A small domain built from β-strands and loops posed a familiar chemical problem: a helical binder had to cover exposed nonpolar side chains while accommodating the charges and backbone polar groups scattered among them. The target was the S1-like domain of translation initiation factor 1A 2 from Methanosarcina acetivorans, and its partner was a 75-residue minibinder.

Target sequence: TRVRTPRKENHEVLATVGSLLGSKRVNLQCMDGVVRMGRIPGSKNKKMWIREGDVVIVTPWEIQDTKADVIWKYT

Starting binder: MSLDELIESLKRYARRAIKNRDDLSGSKANIFKMAARFVKEGRAAGKMSDKKVERLEEEVILIMLDMKRRRAKQQ

All structures and binding effects described here were predicted by computation, and none was measured. At the outset, the binder's second helix lay against the target's strands around L14, T16 and Q29 and the adjoining loop residue M31. Its third helix also reached the target's N-terminal loop, V55 and C-terminal end. Each candidate was compared with the parent sequence, meaning the best design up to that point.

The first candidate carried F32→R. In the second helix, the binder's F32 rested against target residues L14, A15, T16, Q29, C30 and M31. Predicted binding was greatly reduced, and the binder could no longer be placed reliably on the target. A charged guanidinium group was probably a poor substitute for an aromatic ring on this largely nonpolar patch.

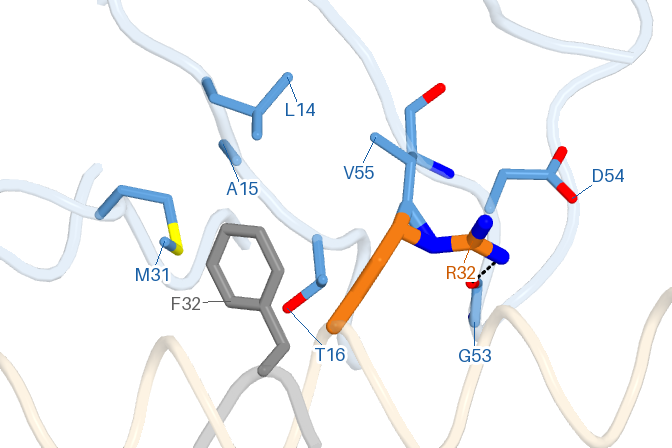
F32→R near target L14, A15, T16, M31 and V55, with the old side chain in gray, the new one in orange and target residues in blue. Here and below, any dashes link polar atoms that lie close in one sampled model; the description keeps to bonds found in a majority of the models.

E57→K + E58→D altered the third helix. Binder E57 touched target P6, L14 and M31 and hydrogen-bonded to the L14 backbone, while binder E58 lay against target T5. The result was a large predicted loss, with no dependable model of the complex. Charge reversal near target K8 was a plausible cause, although it could not be separated from the shortening at position 58.

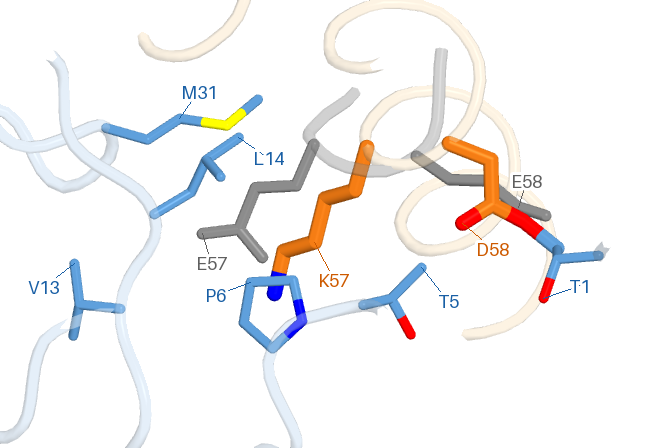
E57→K + E58→D beside target T5, P6, L14 and M31.

In S25→A + V39→F, both original residues were peripheral: binder S25 grazed target E52 and G53, and binder V39 grazed target M31 and D32. This candidate was expected to be a much stronger binder and became the parent sequence. A25 settled against target E52, whereas F39 only brushed M31. Binder K28 gained a hydrogen bond to the target's G53 backbone, and binder E57 a salt bridge with target K8, although some third-helix contacts lapsed. Alanine may have stabilized the helix and allowed a closer approach, but neither edit could be credited alone.

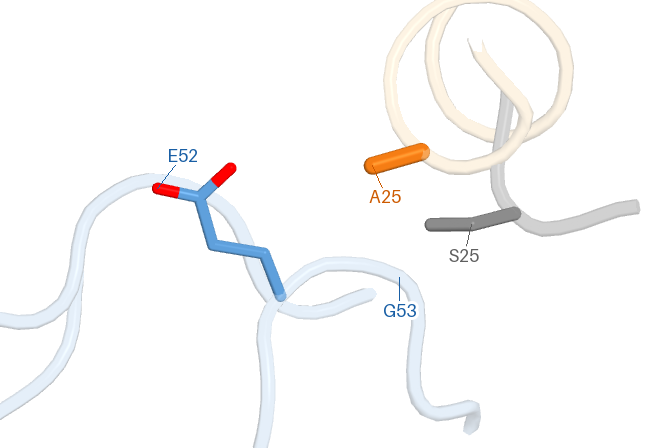
S25→A beside target E52 and G53.

The pair K33→Q + A36→L replaced a lysine that lay on target Q29 and an alanine that lay on target M31. Predicted binding was reduced. L36 reached both target residues, while Q33 kept only a glancing contact with Q29. New contacts formed at target D32, but binder A25 and K28 lost their hold on target E52 and G53. The larger leucine may have tilted the helix, though the lost lysine could also have mattered.

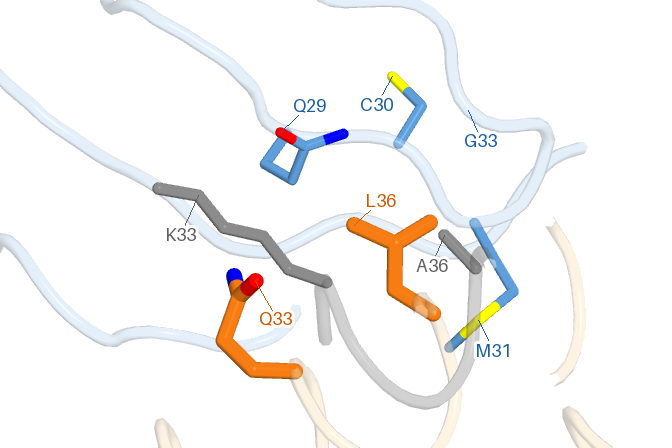
K33→Q + A36→L with target Q29, C30, M31 and G33.

A35→Q lengthened another binder alanine that sat against target M31. A large predicted loss followed. The glutamine found no lasting partner, and the binder shifted, giving up its contacts with target E52 and G53. The original arrangement apparently had room for a methyl group here but not for a longer, polar side chain.

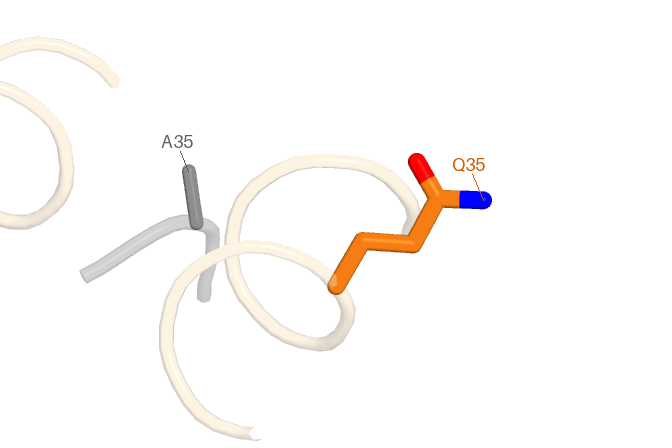
A35→Q, with the parent binder overlaid on the candidate's pose and no target residue near enough to be drawn.

E57→R exchanged the binder glutamate that now touched target P6 and L14 and paired with target K8. The candidate was expected to be a much weaker binder. Arginine lay against target P6 and M31, but the salt bridge was gone, and binder A35 and V60 parted from M31. Because this edit stood alone, it suggested that a bulky cation was ill suited to a position facing a lysine.

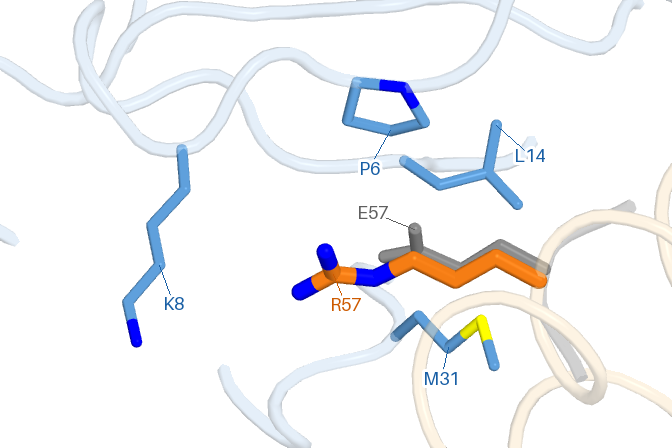
E57→R among target P6, K8, L14 and M31.

A29→T + E58→Q involved both contacting helices. Binder A29 skimmed target T16, and binder E58 touched target T1 and hydrogen-bonded to the target's R2 backbone. Predicted binding was essentially unchanged, and the parent sequence was kept. The threonine met target Q29, and the glutamine moved to target T5. These positions seemed able to trade one modest contact for another, unless opposing effects had cancelled.

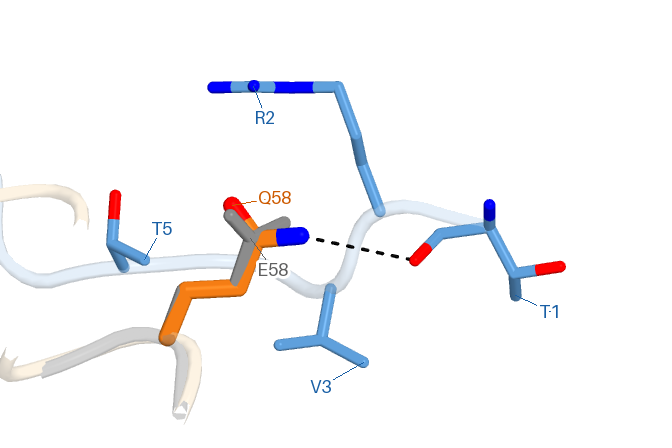
E58→Q beside target T1, R2, V3 and T5.

M64→V shortened a third-helix side chain that rested on target V55. It brought a predicted gain and was carried into the parent sequence. Valine kept the same partner, and binder E57 regained contact with target M31. A compact side chain may have covered V55 at less cost in conformational freedom than flexible methionine, but the contacts alone did not explain the difference.

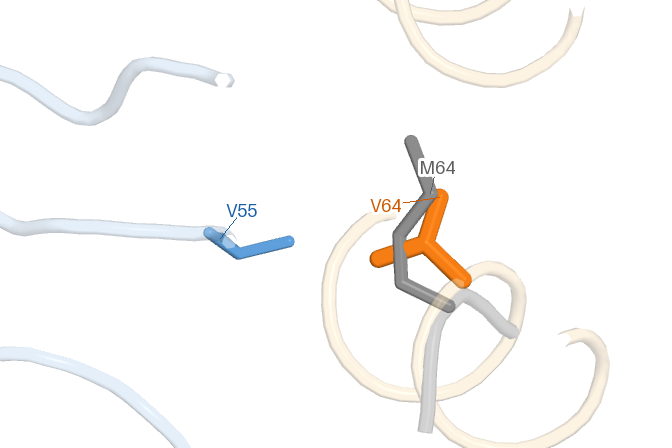
M64→V beside target V55.

F32→I put a branched aliphatic group in place of the binder ring, which then covered target L14, A15, T16 and M31. This candidate was expected to be a weaker binder. Isoleucine touched target L14, T16, Q29 and M31, and the third helix added contacts elsewhere. Nonpolar character alone was apparently insufficient, perhaps because a flat ring fitted the strand surface better.

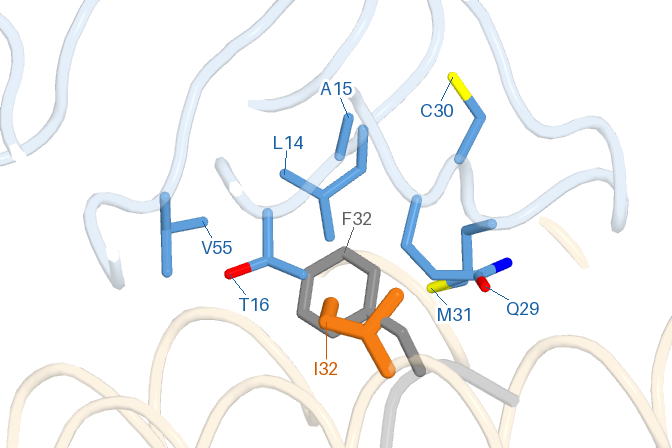
F32→I against target L14, A15, T16, Q29 and M31.

With K28→R, the edit fell on the binder lysine that lay against target G53 and hydrogen-bonded to its backbone. There was no appreciable predicted gain or loss, and lysine was retained. Arginine preserved the hydrogen bond while leaning on target V55, suggesting that either long, basic donor could serve.

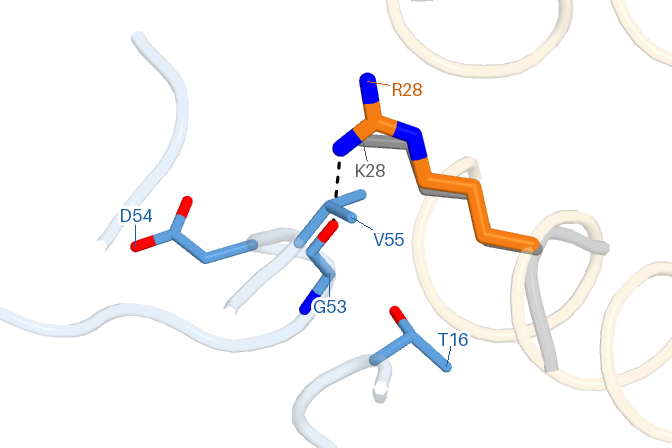
K28→R near target T16, G53, D54 and V55.

F32→I + F39→V removed two binder rings, one lying over target L14, A15, T16 and M31, the other just reaching M31. Predicted binding was sharply reduced. I32 contacted target A15, T16, M31 and V55, and V39 met target M31 and D32, but binder A25 and K28 left target E52 and G53. Since the pair fared worse than F32→I alone, F39 probably contributed more than its marginal contact implied, at least alongside I32.

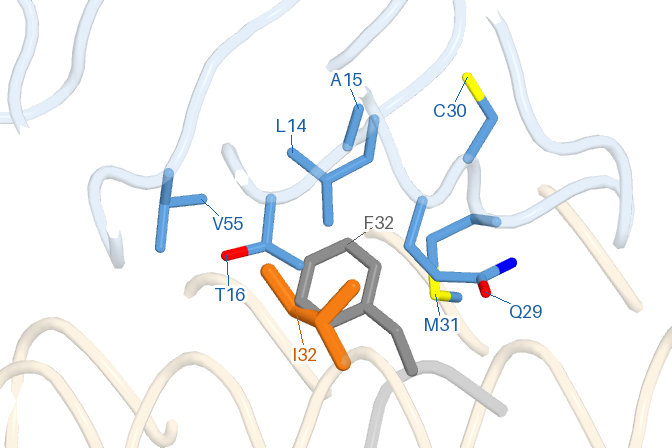
F32→I in the paired candidate, with target L14, A15, T16, M31 and V55.

K33→Y + E57→D changed the binder lysine on target Q29 together with the glutamate that touched target P6 and M31 and paired with K8. The predicted loss was large, and no trustworthy bound arrangement emerged. Aspartate kept the charge but may have lacked the reach of glutamate. The bulky tyrosine was an equally possible cause.

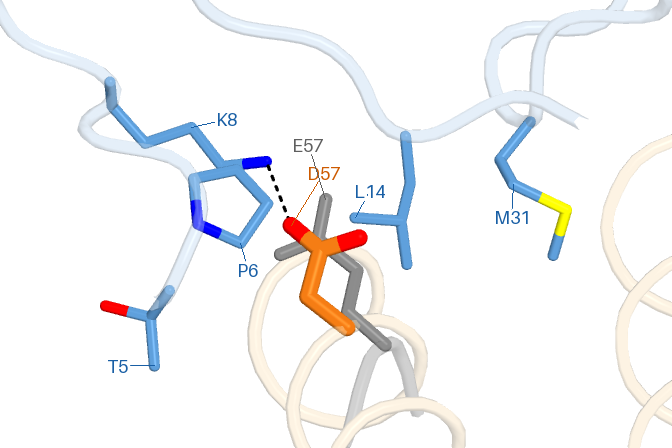
E57→D near target T5, P6, K8, L14 and M31.

E57→K + L65→I combined an edit of the same salt-bridging glutamate with one of binder L65, which lay against target Y74. The candidate was expected to be a weaker binder. K57 still touched target P6 and M31 but could not pair with K8, and I65 only skirted target V3 and Y74. Charge reversal fitted the earlier results at position 57, although looser packing by isoleucine may have shared the blame.

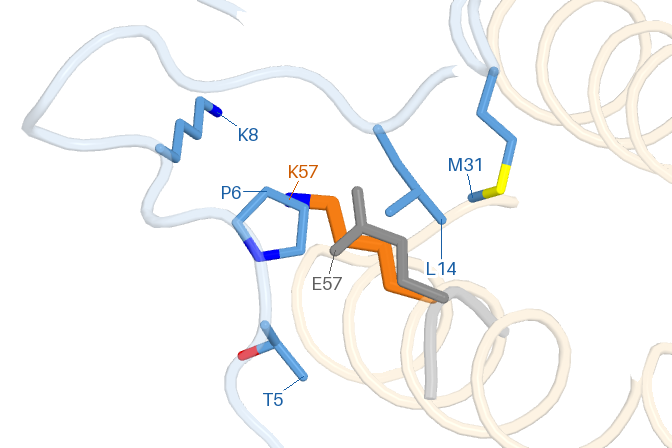
E57→K with target T5, P6, K8, L14 and M31.

E59→Q neutralized a binder glutamate that had no persistent contact with the target. Predicted binding stayed about the same, and the edit was not adopted. Glutamine likewise found no partner, as would be expected of a side chain directed away from the interface.

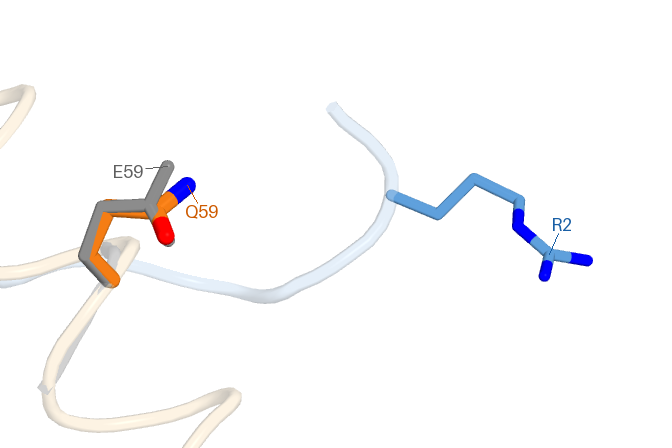
E59→Q with target R2.

L65→F enlarged the binder leucine resting on target Y74. The outcome was a predicted loss. Phenylalanine reached both target V3 and Y74, and further contacts appeared, including a hydrogen bond from binder K68 to the target's T75 backbone. These additions did not account for the result; the rigid ring may simply have fitted less comfortably than leucine.

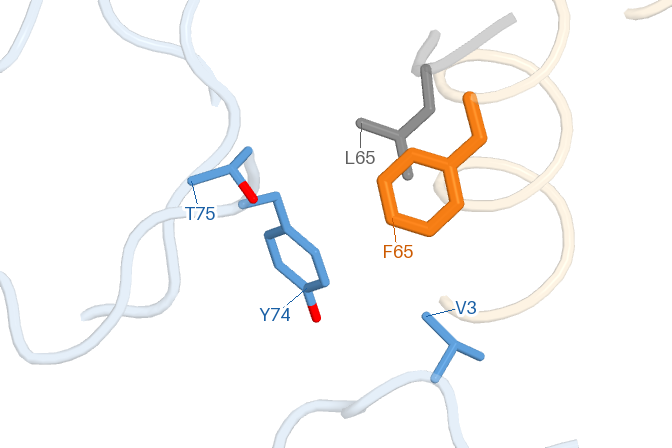
L65→F beside target V3, Y74 and T75.

F32→A cut the binder side chain lying over target L14, A15, T16 and M31 back to a methyl group. Predicted binding was reduced by a wide margin. Alanine reached only target T16, and binder A25 separated from target E52. New contacts from binder F39 and E57 apparently could not make up for the nonpolar surface left uncovered.

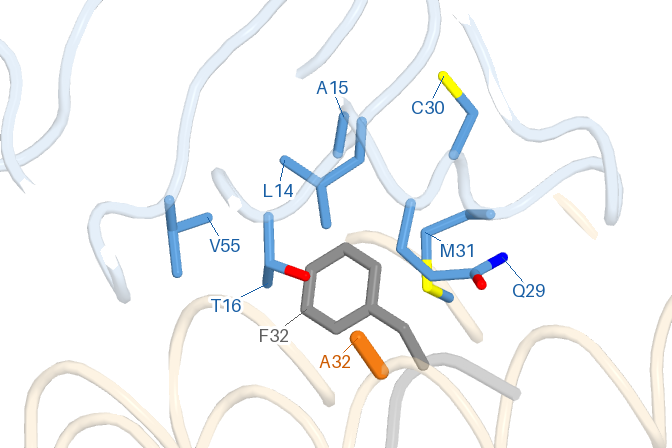
F32→A against target L14, A15, T16 and M31.

E59→K reversed the charge of the binder glutamate that lacked a regular target partner. It left predicted binding effectively unchanged, and the parent sequence stood. Lysine made no lasting contact either. The contrast with position 57 suggested that charge mattered locally, where a side chain faced the target, more than as a total across the binder.

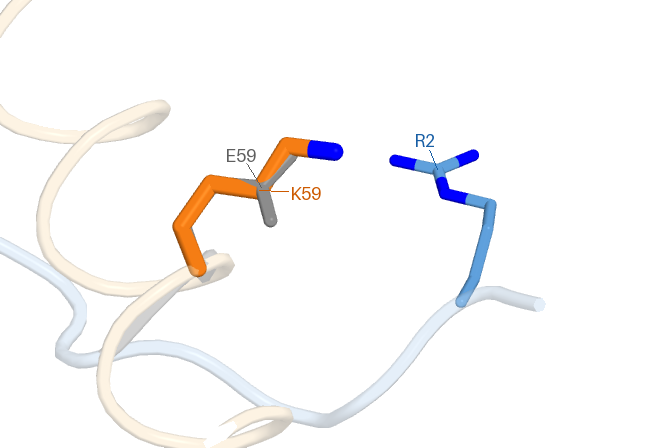
E59→K with target R2.

The best design of the series carried S25→A + V39→F + M64→V and was expected to be a much stronger binder than the starting sequence. Its interface was modelled with confidence.

Final binder: MSLDELIESLKRYARRAIKNRDDLAGSKANIFKMAARFFKEGRAAGKMSDKKVERLEEEVILIVLDMKRRRAKQQ

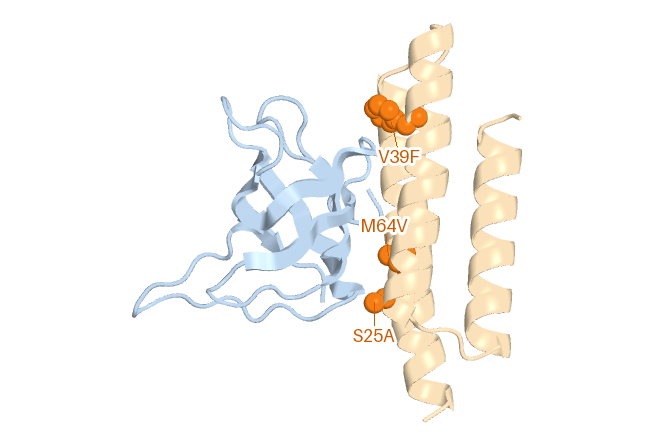
The final complex, with the target in pale blue, the binder in pale orange and side chains that differ from the start as orange spheres.

Taken together, the predictions favored a binder that covered the target's L14, A15, T16 and M31 with phenylalanine at position 32. Isoleucine there gave a predicted loss, and alanine or arginine a large one. They also favored glutamate at binder position 57, opposite target K8. Every candidate that replaced it fared worse, although only arginine was tested alone.

Around these anchors, the preferred binder kept alanine at positions 35 and 36 against target M31, with firmer evidence for 35. It combined A25 with F39 and offered lysine or arginine at position 28 to the target's G53 backbone. On the third helix, valine at 64 suited target V55 and leucine at 65 suited target Y74, while position 59 accepted an acidic, neutral or basic side chain. The changes to avoid, on these predictions, were removing the ring at 32, placing a positive charge at 57, and adding bulk at 35 or 65.